# A nanobody interface on a Mycolicibacterium acyltransferase

The binder, a nanobody (VHH), covers a surface of a Mycolicibacterium acyltransferase where strands bearing hydrophobic side chains and a lysine meet loops bearing aspartates, prolines and a threonine.

Target sequence: MRWILMRVRVKDMQAPPFWIGQGFQLHVGPNAKLRGCNHLFIDRYNDWRIEGELIVGDNVRFAPKATLSVHSKVVLGDNSQFAECVSIHDNTHLGAENDVPFHFRPRDAAPIIVGQNVWVGAKATILMGVTIGDNVVVAANAVVTKDIPPGVIVGGVPARIIGKTVKEADPTAG

Starting nanobody: QVQLVESGGGLVQAGGSLRLSCAASGSNIELFIMGWYRQAPGKQRELVAAIFSKGSIFYADSVKGRFTLSRDNAKNTVYLQMNSLKPEDTAVYYCNVRTVKRYWGQGTQVTVSS

The predicted pose of the binder on its target:
């Protein structure tokens, strides 16, 4: 049932998802735009709410219990993997209105861009407006609040650069 | 689709300066990251500097304080001002942009002689 609904709503889908696990919860809003999804793997108990634009590259994988909320735009690049319980939310209820309860405030939203070949560790959170470059590792439990350059490892709350994923020649060694 | 036009580069004495530019064009393009990589002979390509759509800038440790990345948003153009050049900066410099996809320039040679 949910797989069939996803195919009807996913524009430019080249093939059905490679795998959709048990208990996948999918909400697709009337103005949503979904694109990509070649060799997409969605493990059990994922919870996705798509009101805006979602672009998923090839060979993207979600481990169990990931949460995805798209109100503006989310781009997930080729070969990127999201470990269990990862949270990706491009929106919040902060709004500018005083004295209005947060739940009733207008949603703020800003795009999340995840490059290609990114590994997002278990229980990590990616917040609205963040761009993550190619070949990045986000350590488990990290909270990403700022843009991340390509080729690094980030960790912590808030996430900071703690290493590199691509070896860099020592400029002083030769 | 995105087209990249690079300019700048060349031969310069150690301690000198060069300025690279890279203009991106195309219909309905969203440029999330623009920047420069370099590849010296026998070495792997490395990130030099990148600017994100919201204006944050990252520099590799080897160029901090010597290179400055800037952007003209109206022209979708980034500039790399390279000061205090060293022979170790000798490399082919490649413009790179991240949209939904990744695009590379053709590269421009920078040679720093002692």
């Amino acid at each position: 049932m949910r797989w069939i609904l996803m195919r009807v709503r996913v524009k430019d889908m080249q093939a059905p998802p490679f795998w959709i696990g048990q208990g996948f919860q999918l909400h697709v809003g009337p103005n949503a735009k979904l694109r990509g999804c070649n060799h997409l793997f969605i493990d059990r108990y994922n919870d996705w709410r798509i009101e805006g634009e979602l672009i998923v590259g090839d060979n993207v994988r979600f481990a169990p219990k990931a949460t995805l909320s798209v109100h503006s735009k989310v781009v997930l690049g080729d070969n990127s993997q999201f470990a269990e319980c990862v949270s990706i939310h491009d929106n919040t209820h902060l709004g500018a209105e005083n004295d209005v309860p947060f739940h009733f405030r207008p949603r703020d939203a800003a795009p999340i861009i995840v490059g290609q070949n990114v590994w997002v560790g278990a229980k990590a959170t990616i917040l609205m407006g963040v761009t993550i470059g190619d070949n990045v590792v986000v350590a488990a439990n990290a909270v990403v609040t700022k843009d991340i350059p390509p080729g690094v490892i980030v960790g912590g709350v808030p996430a900071r650069i703690i290493g590199k994923t691509v070896k860099e020649a020592d400029p002083t060694a030769g | 689709q995105v087209q990249l036009v690079e300019s700048g580069g060349g031969l310069v004495q150690a301690g000198g300066s060069l300025r690279l530019s890279c203009a991106a064009s195309g219909s309905n393009i969203e440029l999330f990251i623009m920047g420069w990589y370099r590849q010296a002979p026998g070495k792997q390509r490395e990130l030099v500097a990148a600017i994100f759509s919201k204006g944050s800038i990252f520099y590799a440790d080897s160029v901090k304080g010597r290179f400055t990345l800037s952007r003209d948003n109206a022209k979708n153009t980034v500039y790399l001002q390279m000061n205090s050049l060293k022979p170790e900066d000798t490399a082919v410099y490649y413009c790179n942009v991240r949209t939904v996809k990744r695009y590379w320039g053709q590269g421009t040679q920078v040679t720093v002689s002692s």

All structures and effects on binding are computed, not measured, and reflect how a structure prediction model judges the interface. Numbering is sequential along each chain rather than by an antibody scheme, and residues belong to the binder unless marked as the target's.

## CDR3 and accompanying CDR2 positions

The first variant is R102→N, at a CDR3 arginine that rests against target D134 and forms a salt bridge with it. Its predicted binding is comparable to that of the starting design, which is retained. N102 hydrogen-bonds to target D134, possibly compensating for the salt bridge, while R98 loses a hydrogen bond to target Q116.

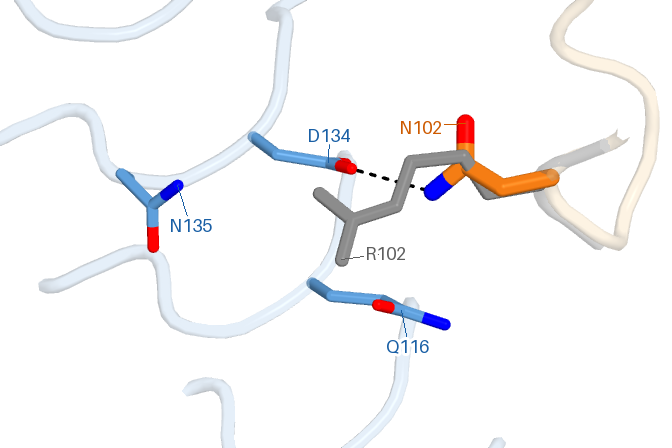
R102→N, with the old side chain in gray, the new one in orange and target Q116, D134 and N135 in blue. Each close-up shows one of several predicted models, with close polar atoms joined by dashes; the discussion ignores those that don't recur across predictions.

R102→Q replaces the same salt-bridging arginine with a longer amide. The modelled grip stays about the same, and the change is not kept. Q102 only grazes target Q116 and D134, suggesting that this salt bridge is dispensable.

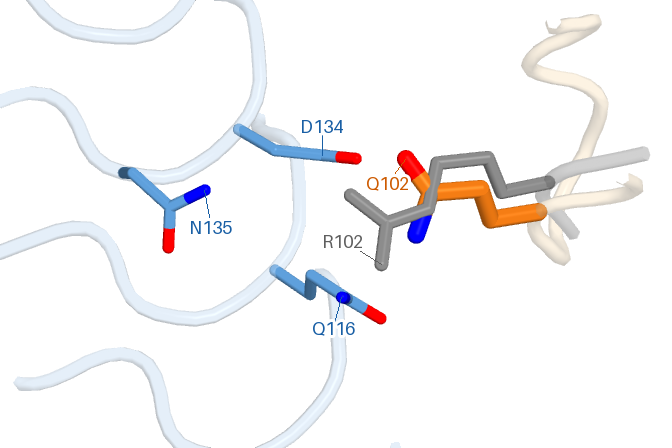
R102→Q beside target Q116, D134 and N135.

F52→D + S56→K + V100→W alters two loops. In CDR2, F52 lies against target T131, D147, I148 and P149, and S56 hydrogen-bonds to target D147; in CDR3, V100 touches target I55. The model expects greatly diminished binding and cannot place the binder reliably. An acid near target D147 could be repelled, but no single change can be blamed.

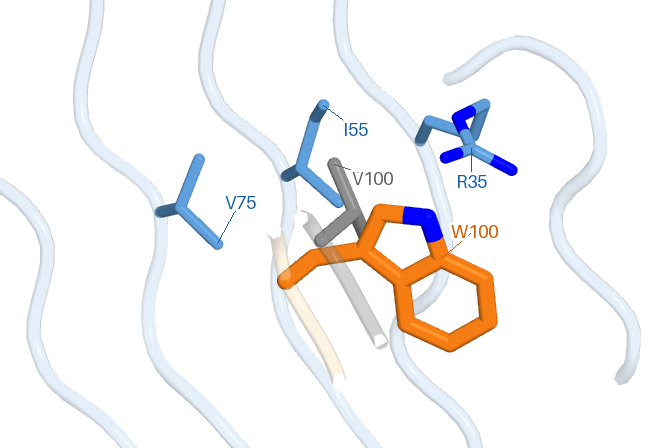
V100→W near target R35, I55 and V75, with the variant overlaid on the earlier design's pose.

T99→P changes a CDR3 residue with no consistent target contact. Against the best design so far, it likely loses heavily on binding. No dependable binding mode emerges, perhaps because proline restricts the backbone between the contacting residues R98 and V100.

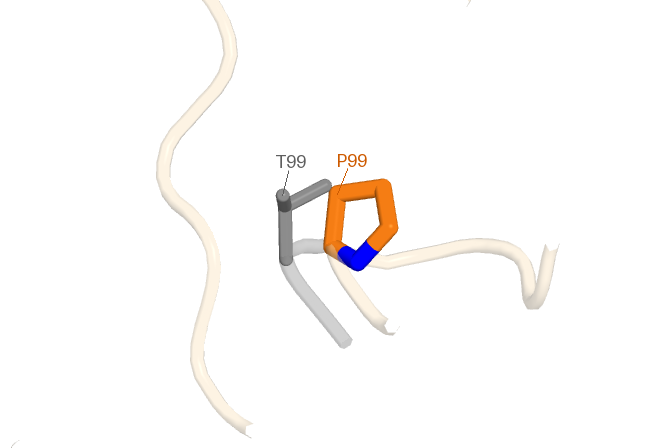
T99→P, with no target residue close enough to be drawn.

R98→I replaces the CDR3 arginine that hydrogen-bonds to target Q116 and forms a salt bridge with target D134. The prediction is sharply reduced binding, with the binder's position uncertain. Isoleucine can make neither interaction, so this arginine appears to matter much more than R102.

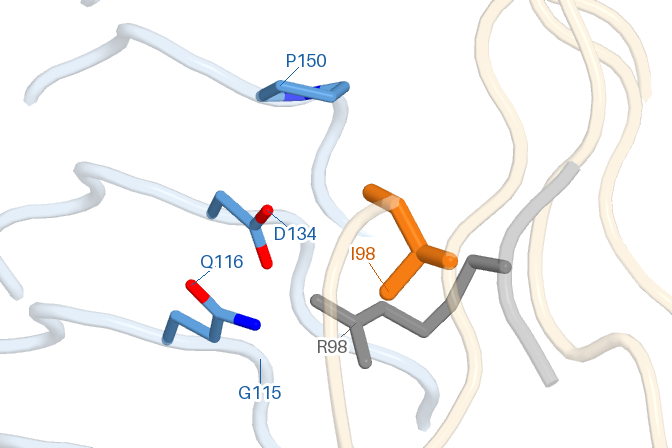
R98→I with target G115, Q116, D134 and P150.

## CDR1 and CDR2 around target T131 and P149

F52→T puts a small polar residue in place of the ring spanning target T131, D147, I148 and P149. The variant is predicted to bind far more weakly than the best design so far. It has no reliable pose, plausibly because threonine cannot cover the same surface.

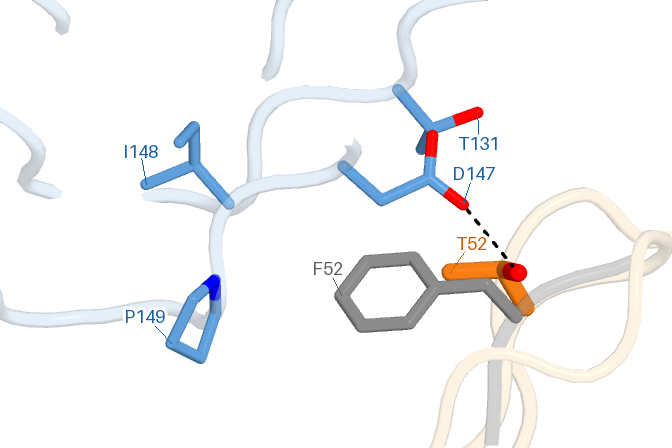
F52→T with target T131, D147, I148 and P149.

The binder is next altered by I33→H, at a CDR1 residue resting on target T131. Its computed grip loosens greatly, and the model finds no convincing placement. The polar imidazole may fit poorly in a space suited to a branched hydrocarbon.

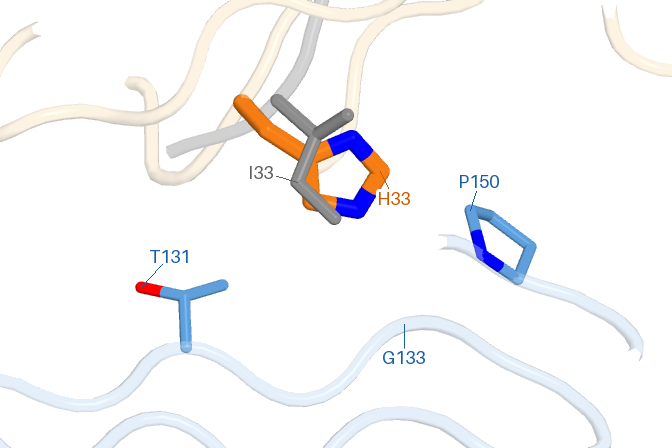
I33→H with target T131, G133 and P150.

F58→H, still made on the starting design, exchanges the CDR2 ring lying against target P149. The model expects improved binding, and this becomes the best design so far. H58 touches the same proline, so the contacts do not explain the gain.

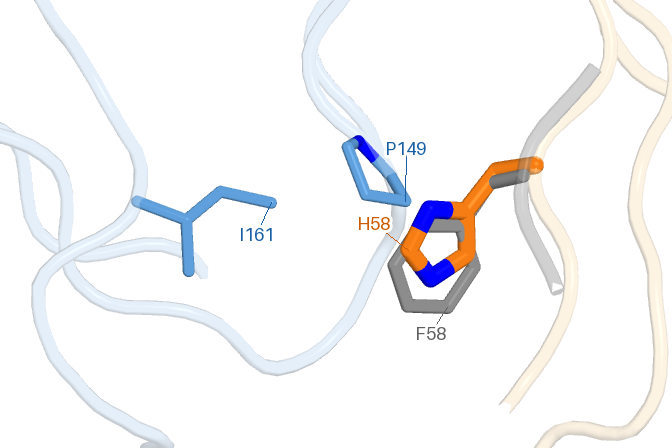
F58→H with target P149 and I161.

L31→I + F32→Y + R102→S follows. In CDR1, L31 has no persistent contact and F32 touches target I113, while R102 now forms salt bridges with target D134 and E168. The combination likely wins on binding, and all three changes are carried forward. Y32 keeps the contact with target I113, reaches target V75 and hydrogen-bonds to target K73. I31 remains unengaged, and S102 only brushes target Q116 and D134. The tyrosine hydroxyl is a plausible contributor, but its effect is not isolated.

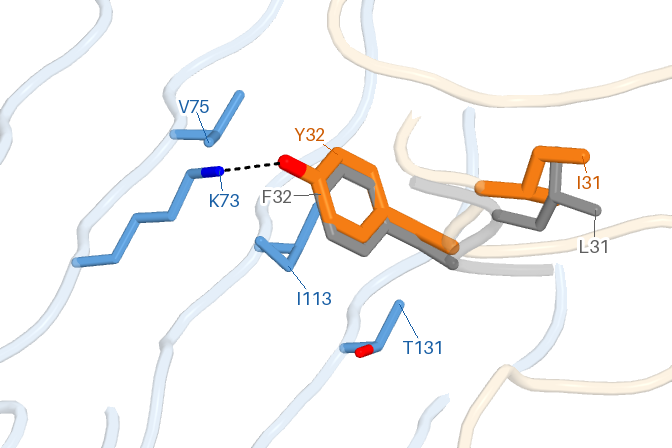
L31→I + F32→Y with target K73, V75, I113 and T131.

## The strand patch and the loop contacts

V100→W enlarges a side chain that now sits against target I55 and V75. Predicted binding falls sharply, and valine is retained. Despite its size, W100 scarcely reaches either residue, and K101 loses a salt bridge with target D78. The indole may be too bulky to settle onto this patch, shifting CDR3.

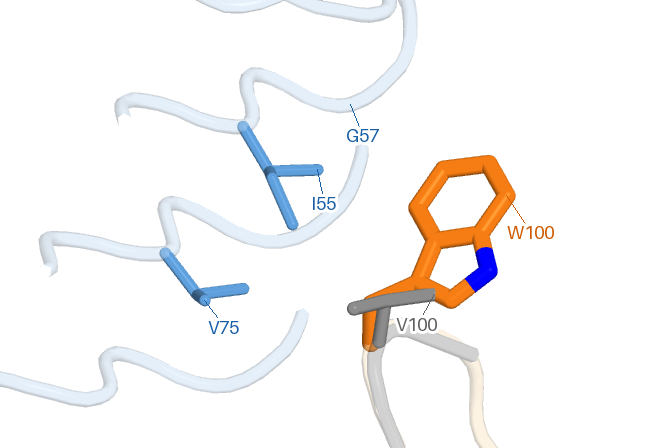
V100→W with target I55, G57 and V75.

K54→R changes a CDR2 lysine that hydrogen-bonds to the backbone of target G129 and forms a salt bridge with target D147. Predicted binding is comparable to the best design so far, so lysine stays. R54 simply rests on target G129, and the salt bridge from K101 to target D78 disappears again. These polar contacts may contribute little, which makes the K101 loss an unlikely sole explanation for the preceding result.

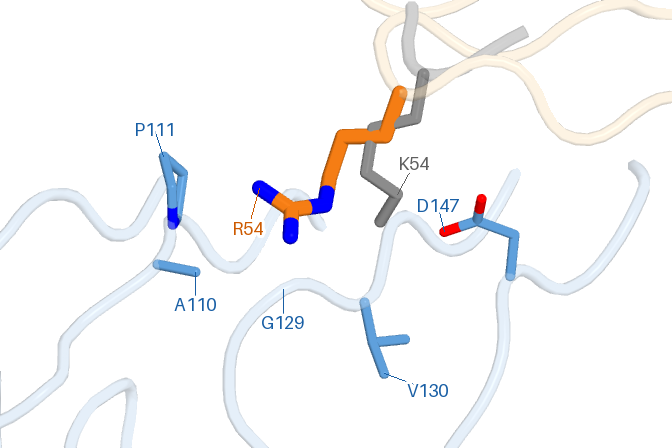
K54→R with target A110, P111, G129, V130 and D147.

I33→E + F52→W + K54→R alters both residues that lie on target T131, along with the lysine linking target G129 and D147. The modelled grip loosens greatly, leaving no trustworthy pose, and the variant is dropped. Since K54→R alone is about neutral, suspicion falls on a partly buried charge at position 33, an oversized ring at position 52, or both.

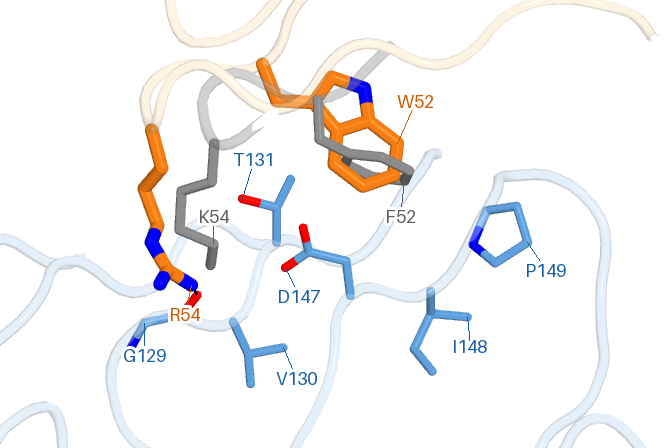
F52→W + K54→R with target G129, V130, T131, D147, I148 and P149.

Y32→W + R98→Y + S102→P replaces the tyrosine bonded to target K73, the arginine engaging target Q116 and D134, and the serine skimming that same pair. The model expects much poorer binding and leaves the placement unresolved, so none is kept. Losing R98 could suffice, judging from R98→I, although the larger ring and the proline may also contribute.

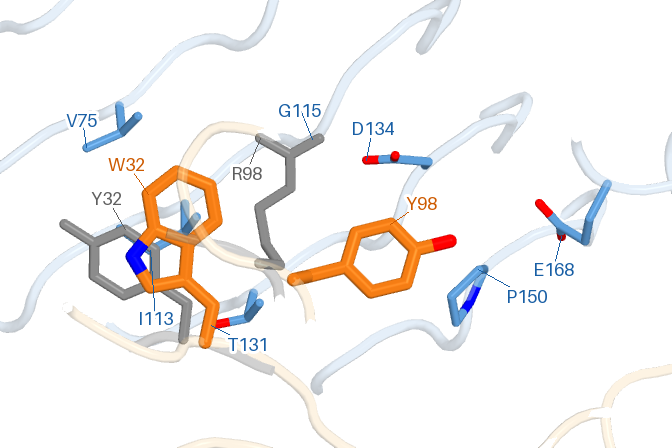
Y32→W + R98→Y with target V75, I113, G115, T131, D134, P150 and E168.

## Around target D147 and K73

F52→S removes the ring covering target T131 and D147 through P149. It likely loses by a wide margin on binding, and phenylalanine stays. As with threonine, no well-defined complex is predicted, supporting the inference that this site needs a broad hydrophobic face.

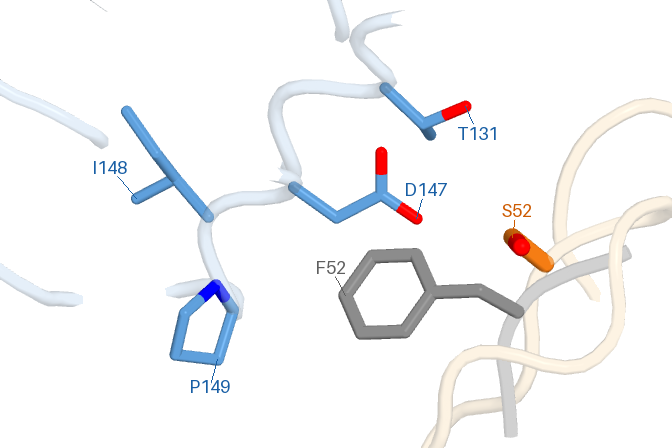
F52→S with target T131, D147, I148 and P149.

S56→N lengthens the CDR2 side chain that hydrogen-bonds to target D147. The prediction is enhanced binding, making this the best design so far. N56 keeps the hydrogen bond, and framework Q44 gains a contact with target V166. The amide may reach the aspartate with better geometry or let the binder settle differently.

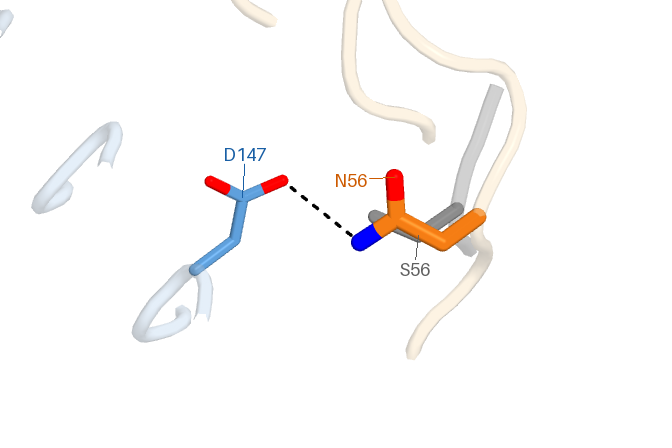
S56→N with target D147.

Y32→M replaces the tyrosine that hydrogen-bonds to target K73 and lies against target I113. The variant is predicted to be a far weaker binder and is set aside. M32 still touches target I113 but lacks the hydrogen bond. Because the earlier phenylalanine also lacks that bond, loss of the rigid ring may matter alongside loss of the hydroxyl.

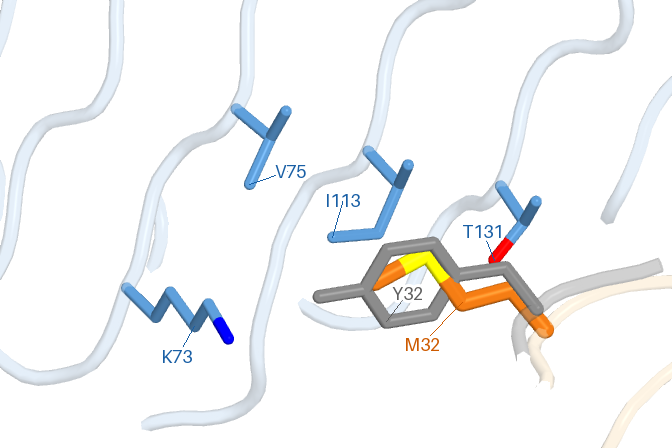
Y32→M with target K73, V75, I113 and T131.

E30→Y alters the CDR1 glutamate that forms a salt bridge with target K73. The computed grip is greatly loosened, and glutamate is retained. The binder can no longer be positioned with confidence, suggesting that the charge pair helps anchor CDR1.

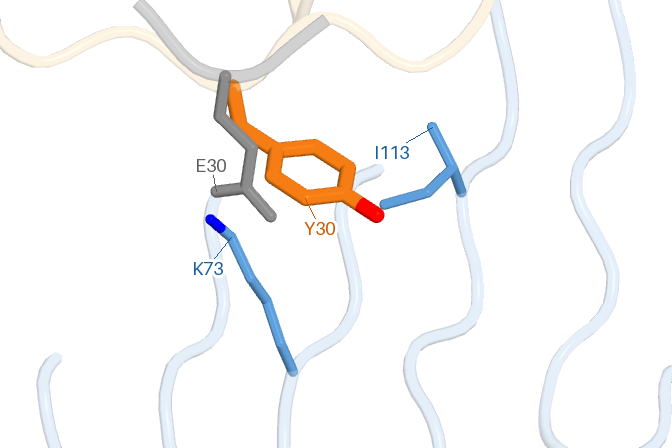
E30→Y near target K73 and I113, with the variant overlaid on the earlier design's pose.

## The assembled interface

The best design overall carries L31→I + F32→Y + S56→N + F58→H + R102→S. Its predicted binding is far better than that of the starting design, and its interface is modelled with confidence.

Final nanobody: QVQLVESGGGLVQAGGSLRLSCAASGSNIEIYIMGWYRQAPGKQRELVAAIFSKGNIHYADSVKGRFTLSRDNAKNTVYLQMNSLKPEDTAVYYCNVRTVKSYWGQGTQVTVSS

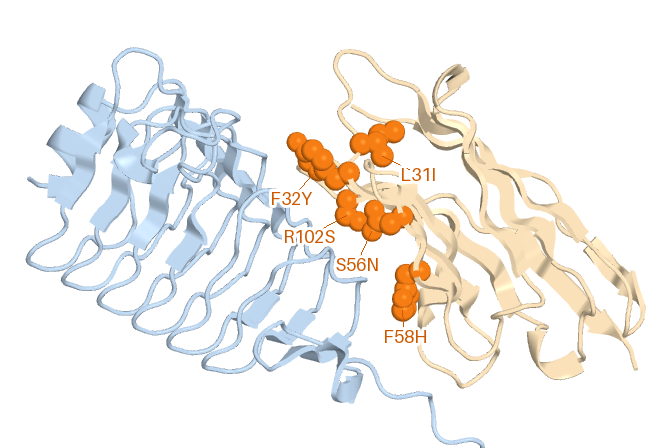
The final complex, with the target in pale blue, the binder in pale orange and side chains that differ from the start as orange spheres.

The framework also meets the target: Y37 and L47 lie against target P150, Q44 against target V166, and K43 against target A169. E46 sits near the like-charged target E168, a possible liability that no variant tests.

The predictions favor a binder with two charged anchors, glutamate at position 30 for target K73 and arginine at 98 for target Q116 and D134. They also favor closely fitted packing: tyrosine at 32 to reach both target K73 and I113, isoleucine at 33 on target T131, phenylalanine at 52 across target T131 and D147 through P149, and a compact valine at 100 by target V75. Asparagine at 56 suits target D147, and histidine at 58 suits target P149. Position 54 accepts either lysine or arginine, and 102 tolerates neutral polar residues. The predictions argue against removing either anchor, and against methionine at 32, histidine at 33, small polar residues at 52, proline at 99 and tryptophan at 100.